# A minibinder against a Sphingomonas PqqD family protein

The starting design is a 77-residue minibinder with three helices and a short strand, set against a PqqD family protein from an unclassified Sphingomonas. All structures and binding effects here are computed predictions, not experimental results.

Target sequence: MNDMTLDDGSMIARNEALVAAQVGDQAMLMDLDSGAMFQLNRTGARIWELVETPCTLADLIAALERGFPGGGDTLRDDVVAFVAQMRETGLLEISA

Starting binder sequence: MSKKEKKALAKYIIAVMGVLFLPYIKKGNLGDDDDIDFGPIEVEKILEELIEEEEDPEKVKEALKAFREALKELKED

Structure prediction before any mutation:
Amino acid sequence: MNDMTLDDGSMIARNEALVAAQVGDQAMLMDLDSGAMFQLNRTGARIWELVETPCTLADLIAALERGFPGGGDTLRDDVVAFVAQMRETGLLEISA
Amino acid sequence: MSKKEKKALAKYIIAVMGVLFLPYIKKGNLGDDDDIDFGPIEVEKILEELIEEEEDPEKVKEALKAFREALKELKED
Repeated sequence: MNDMTLDDGSMIARNEALVAAQVGDQAMLMDLDSGAMFQLNRTGARIWELVETPCTLADLIAALERGFPGGGDTLRDDVVAFVAQMRETGLLEISA
Repeated sequence: MSKKEKKALAKYIIAVMGVLFLPYIKKGNLGDDDDIDFGPIEVEKILEELIEEEEDPEKVKEALKAFREALKELKED
């Protein structure tokens, strides 16, 4: 059983098979192996920027709190859900 | 083509497609800026639909042809 659960110490990194370009305040990604392409909205693109080098979930949340003070009590849950979906889609890698 | 060259080509493709066709891609299903969201983009399908809708589709046809050629280059080897 590989653990799909994230905790504050989980390391989040980009999948190396992806390339990205900023388009306005959004980003577009392409998986070089499959040719699949993805669009990230403004906050998704910010998360992508923050994981340019691997970082922990705790560090990611702290950085986002500084940038989006309106996030409030739901920010952690929203980030966890987003990162989990990105992992499942193959865009991020997560390790303990 | 080397892995470095493939990365450079792919980055160029997505940057150009994003800049030129972002309004058409935004017809997709991403949430607004208050959400954290991502989603797949079917660029060829979007461009094919635009060709059928446009009174003068030649610019869109050129973009689709260029996109397909670039994808073929990436999948070589």

Binder helix 1 lies across the target's strands, around target Val19, Met28 and Met30. The following loop passes target Asn41 and places binder Ile36 against the target's helices. The binder's strand pairs with the backbone of target Gln39, and helices 2 and 3 both reach target Met37.

Each round changes the parent sequence, meaning the best design so far.

## The strand and the loop before it

Round 1 tries p.Lys7Asp + p.Ala15Leu + p.Pro40Lys + p.Lys75Pro, and predicted affinity goes down. In the parent, binder Lys7 rests on target Val19 and Leu32, and binder Pro40 on target Phe38, while the other two positions are peripheral. The variant cannot be placed reliably. Charge reversal in helix 1 or proline in helix 3 could contribute, but no change is isolated.

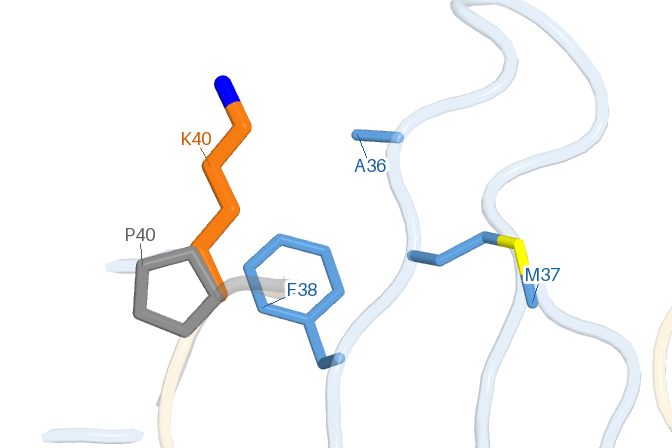
The p.Pro40Lys change, with the old side chain in gray, the new one in orange, and target Ala36, Met37 and Phe38 in blue. Each close-up shows one of several predicted models, with close polar atoms joined by dashes; a bond that most other predictions lack is treated as absent in the text.

In round 2, p.Phe38Asp is predicted to be severely detrimental to binding. Binder Phe38, on the strand, sits among target Leu40, Phe82, Gln85, Met86, Thr89 and Leu91. Aspartate leaves the binding position uncertain, probably because a small, charged group neither fills this largely nonpolar pocket nor tolerates burial.

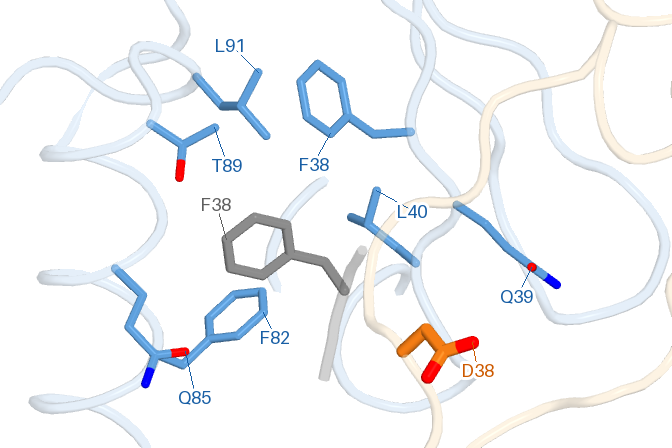
The p.Phe38Asp variant laid onto the earlier pose, near target Leu40, Phe82 and Leu91.

Modelled binding after p.Ile36Pro, in round 3, is far worse than that of the parent sequence. This loop isoleucine contacts target Thr43, Ile47, Asp78, Val79 and Phe82, and the variant has no dependable placement. Proline restricts the backbone, which may not suit the loop with its present neighbors.

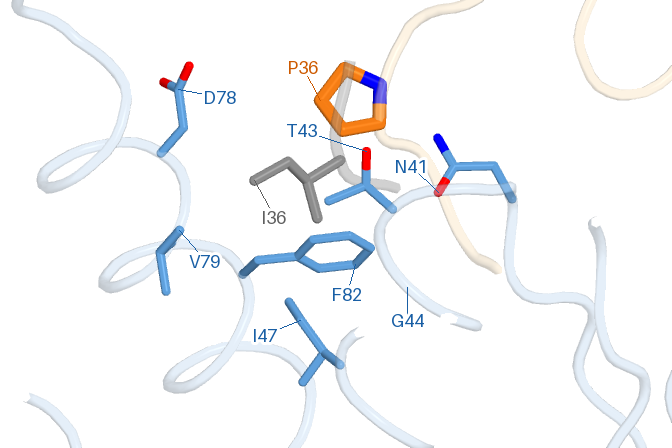
The p.Ile36Pro change beside target Thr43, Ile47 and Phe82.

Round 4 combines p.Lys6Arg + p.Asp33Asn + p.Ile36Trp + p.Phe67Leu, and predicted affinity drops steeply. Binder Lys6 and Asp33 only graze the target, whereas binder Ile36 occupies the helical pocket and binder Phe67 meets target Met37. Tryptophan may be too bulky for that pocket, but with four changes and no trustworthy complex the cause stays open.

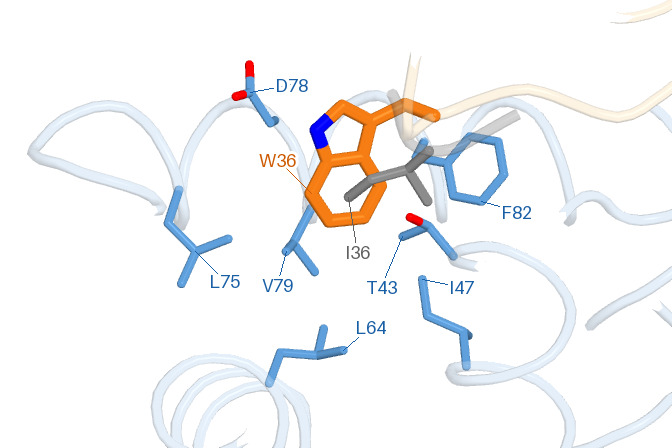
The p.Ile36Trp change among target Ile47, Leu75, Val79 and Phe82.

## Helix 1 and the adjoining loop

Applied in round 5, p.Lys7Arg is predicted to be neutral for binding. In helix 1, arginine keeps the contact with target Val19 and exchanges that with target Leu32 for hydrogen bonds to the backbone of target Glu16 and Leu18. Binder Asp33 also gains a salt bridge to target Arg42. Competition from water may offset these gains, and the parent stays.

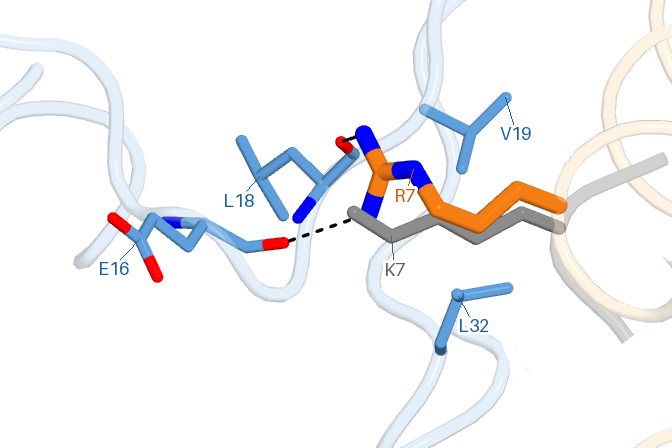
The p.Lys7Arg change with target Glu16, Leu18, Val19 and Leu32.

Round 6 introduces p.Leu30His, and computed binding is worse than the parent's. Binder Leu30 lies in the loop against target Gln39, Leu40 and Asn41. The variant's placement is unresolved, but a polar ring plausibly covers this stretch less well than leucine does.

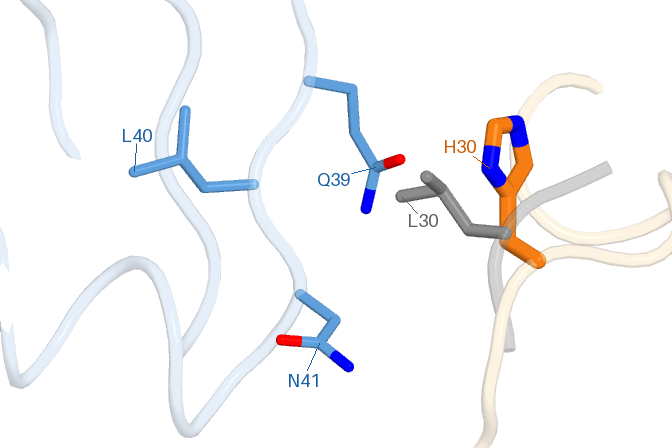
The p.Leu30His change beside target Gln39, Leu40 and Asn41.

With p.Ile25Phe in round 7, predicted affinity goes up. Isoleucine, late in helix 1, hardly reaches target Gln39, while phenylalanine spreads over target Val23, Gln26, Met28 and Gln39. The larger ring seems to cover unused surface, and binder Asp33 gains a salt bridge to target Arg42. This variant becomes the parent sequence.

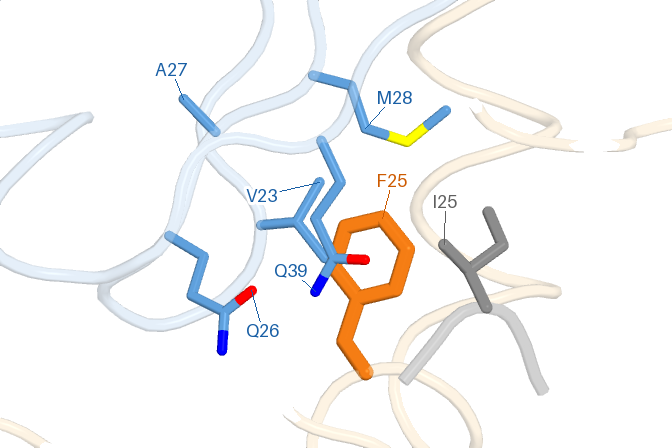
The p.Ile25Phe change, with the old binder laid onto the new pose, near target Val23, Gln26, Met28 and Gln39.

In round 8, p.Asp37Gln is predicted to be highly detrimental. Binder Asp37 holds the loop to target Asn41 through backbone hydrogen bonds, and the variant finds no convincing arrangement. Those contacts do not explain the loss, though a short side chain may help shape the loop.

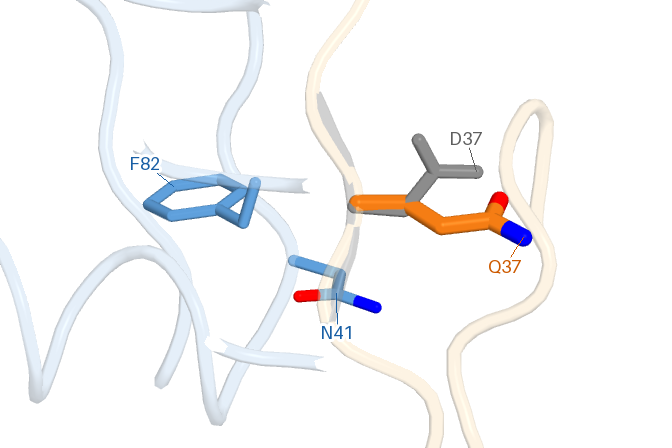
The p.Asp37Gln change near target Asn41 and Phe82.

Modelled binding after p.Phe25Met, in round 9, is worse than that of the parent sequence. Methionine still reaches target Gln26 and Gln39 but loses the nonpolar target residues Val23 and Met28. Together with the isoleucine result, this suggests that the site rewards a broad ring over hydrophobicity alone.

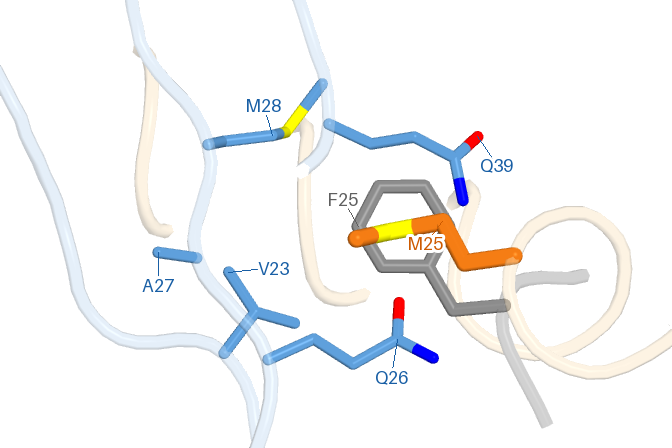
The p.Phe25Met change with target Val23, Gln26, Met28 and Gln39.

Round 10 tries p.Gly31Ala, and predicted affinity falls. The loop glycine only skims target Asn41, whereas alanine forms a backbone hydrogen bond with it. However, binder Asp33 now approaches target Asp25, so charge repulsion or lost backbone freedom may outweigh the new bond.

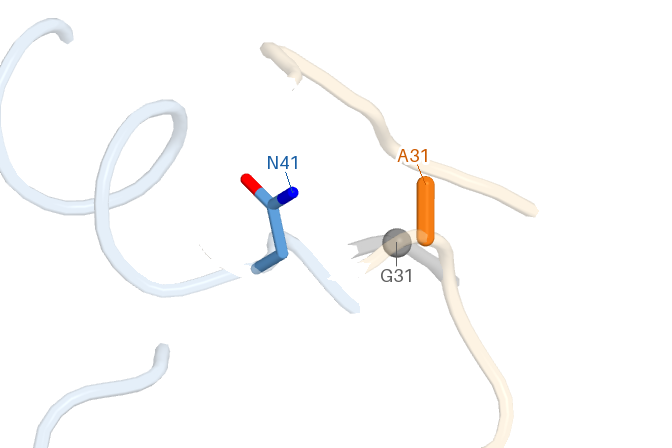
The p.Gly31Ala change next to target Asn41.

Applied to the Phe25-bearing parent in round 11, p.Ile36Pro is predicted to be severely detrimental again. Isoleucine sits against the target's helices, including target Ile47 and Phe82, while the proline variant cannot be positioned with confidence. The added contacts on helix 1 apparently do not compensate.

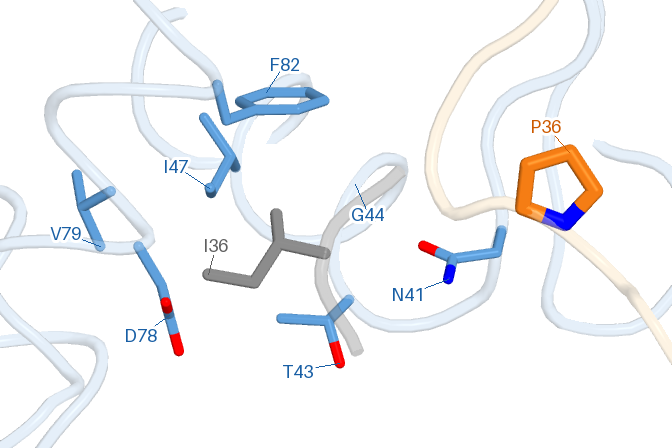
The p.Ile36Pro variant laid onto the earlier pose, near target Thr43, Ile47 and Phe82.

## The face of the target's sheet

Computed binding after p.Phe67Tyr, in round 12, is better than the parent's, and the change is carried forward. Either ring in helix 3 rests on target Met37. Elsewhere, binder Met17 gains contact with target Met28, and binder Leu74 leaves target Met30. The hydroxyl shows no hydrogen bond to the target here, so the contacts offer no clear explanation.

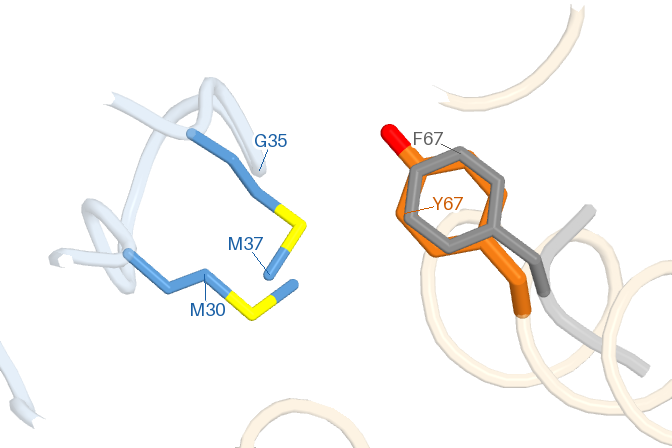
The p.Phe67Tyr change with target Met30, Gly35 and Met37.

Round 13 makes p.Ile14Leu, and predicted affinity rises. This helix 1 position keeps target Val19, Ala20, Ala21, Met28 and Leu29, and trades target Met37 for Met30. Binder Tyr67 now hydrogen-bonds to the backbone of target Gly35, and binder Lys6 and Leu74 reach target Leu32. Leucine's different branching may seat the helices better. The variant becomes the parent sequence.

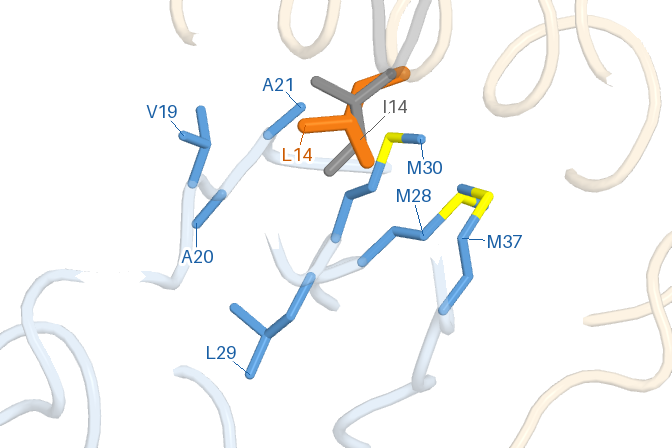
The p.Ile14Leu change over target Val19, Ala21, Met28 and Met30.

In round 14, p.Ile41Gln is predicted to harm binding greatly. Just past the strand, binder Ile41 touches target Met28, Met37, Phe38 and Gln39 and shares a backbone hydrogen bond with target Met37. No reliable complex emerges with glutamine, probably because its amide is costly to bury beside the methionines.

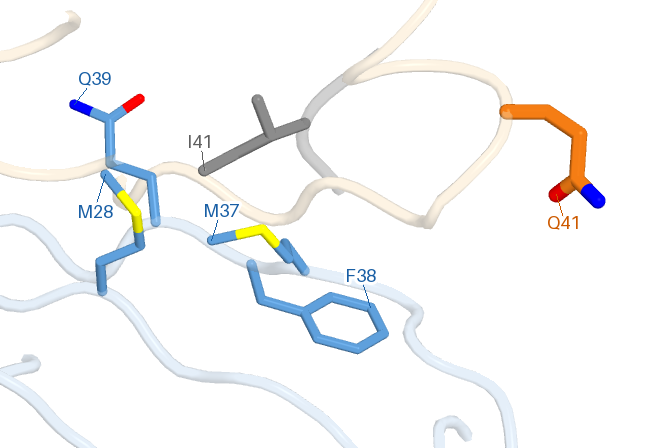
The p.Ile41Gln variant laid onto the earlier pose, with target Met28, Met37, Phe38 and Gln39.

Modelled binding after p.Lys3Arg, in round 15, is on par with that of the parent, which is retained. Lysine, early in helix 1, only brushes target Glu16. Arginine meets target Leu32 and forms a salt bridge with target Asp33. Meanwhile, binder Lys6 and Leu74 lose target Leu32 and binder Lys7 loses target Val19, so gains and losses may cancel.

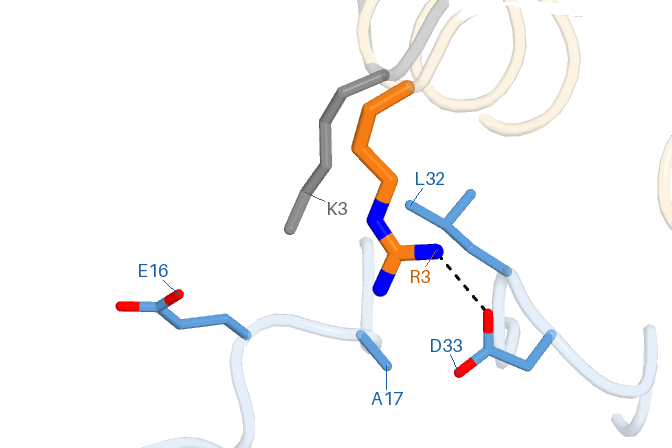
The p.Lys3Arg change near target Glu16, Leu32 and Asp33.

Round 16 tries p.Val43Pro, and predicted affinity goes down. Both residues contact target Met37 from helix 2, but binder Ile13 loses target Met30 and binder Leu14 loses target Leu29. Proline may alter helix 2 enough to disturb how helix 1 sits.

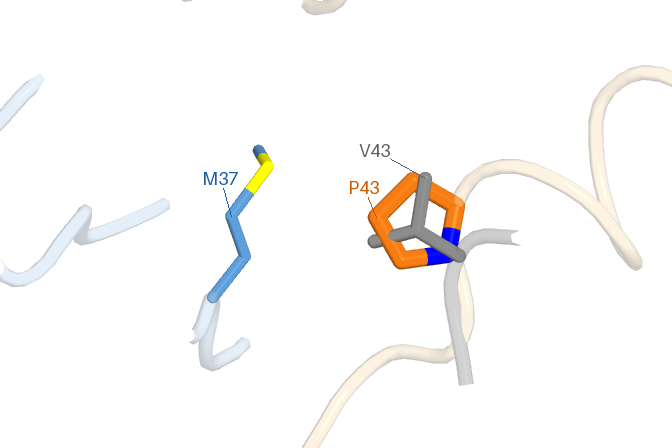
The p.Val43Pro change beside target Met37.

## The loop and helix on either side of the strand

In round 17, p.Ile36Pro + p.Asp37Ser + p.Pro40Glu + p.Leu71Val is predicted to benefit binding, and all four changes enter the parent sequence. Binder Pro36 retains target Thr43, Ile47, Asp78 and Phe82, losing Val79. Binder Ser37 preserves the backbone bonds to target Asn41, and binder Glu40 still rests on target Phe38. In helix 3, binder Val71 touches target Gly35 more lightly than leucine does.

Binder Asp32 and Asp33 gain backbone hydrogen bonds to target Asn41 and Thr43 respectively, although binder Asp33 also nears the like-charged target Asp25. Proline alone is twice strongly disfavored, so its effect seems to depend on context. The neighboring serine may let the loop accommodate it, but no single change can take the credit.

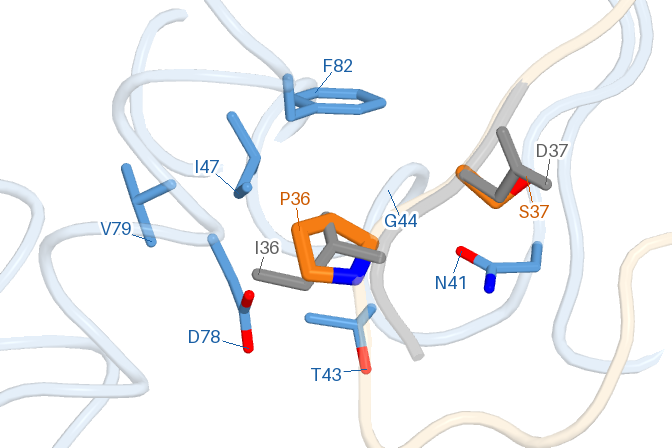
The p.Ile36Pro + p.Asp37Ser changes with target Asn41, Thr43, Ile47 and Phe82.

Round 18 repeats p.Val43Pro, and computed binding is worse than that of the new parent. Proline again keeps the contact with target Met37, while binder Leu14 loses that residue and binder Tyr67 loses target Met30. In both backgrounds, the cost appears to come from looser packing elsewhere.

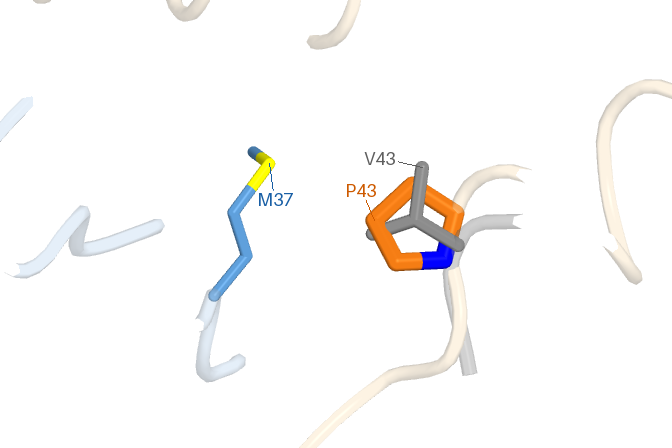
The p.Val43Pro change against target Met37.

With p.Asp35Gly in round 19, predicted affinity is about flat. Glycine keeps the loop's backbone bond to target Asn41 and removes a negative charge near target Asp78, and binder Asp33 no longer crowds target Asp25. Binder Gly31 and Ser37 gain hydrogen bonds to target Asn41, but binder Asp32 loses its own and binder Leu30 loses target Leu40. These effects may balance, and the change is not kept.

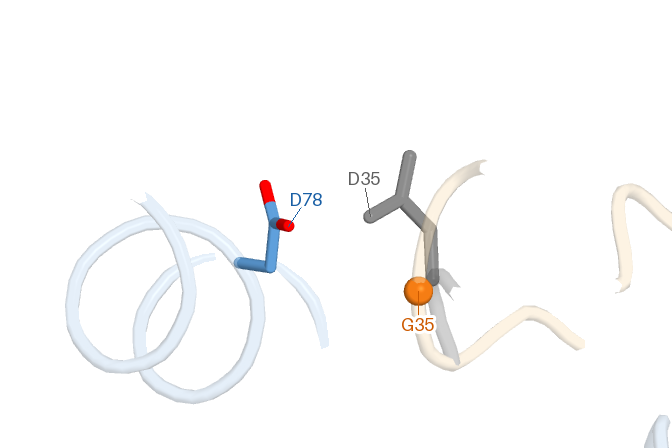
The p.Asp35Gly change near target Asp78.

## The whole interface

The best design comes from round 17 and is predicted to bind far better than the starting design. It carries p.Ile14Leu + p.Ile25Phe + p.Ile36Pro + p.Asp37Ser + p.Pro40Glu + p.Phe67Tyr + p.Leu71Val.

Final binder sequence: MSKKEKKALAKYILAVMGVLFLPYFKKGNLGDDDDPSFGEIEVEKILEELIEEEEDPEKVKEALKAYREAVKELKED

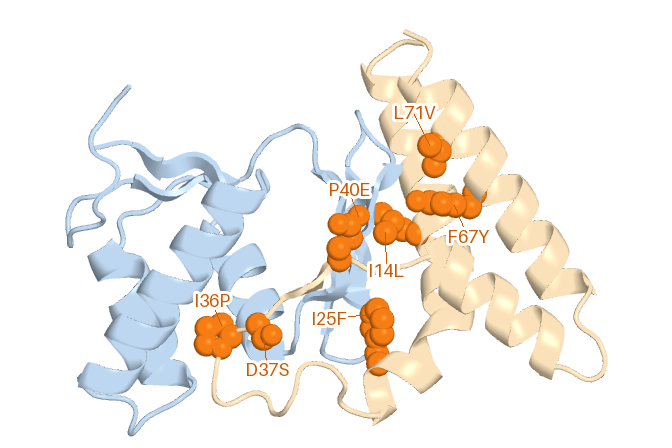
The final complex, with the target in pale blue, the binder in pale orange, and side chains that differ from the start as orange spheres.

The predictions favor nonpolar cover for the target's sheet around its Met28, Met30 and Met37. On the binder, that means leucine at 14, a broad aromatic ring at 25, isoleucine at 41 and tyrosine at 67. They also favor keeping binder Phe38 in the pocket beside target Phe82, binder Leu30 and Gly31 in the loop, and the backbone hydrogen bonds to target Met37, Gln39 and Asn41. Binder positions 36 and 37 are best considered together: isoleucine with aspartate, or proline with serine alongside Glu40 and Val71.

The predictions disfavor the polar or charged replacements tried at binder positions 30, 38 and 41, as well as glutamine at 37, proline at 43, and proline introduced alone at 36. Extra polar contacts from arginine at binder position 3 or 7 bring no clear predicted gain.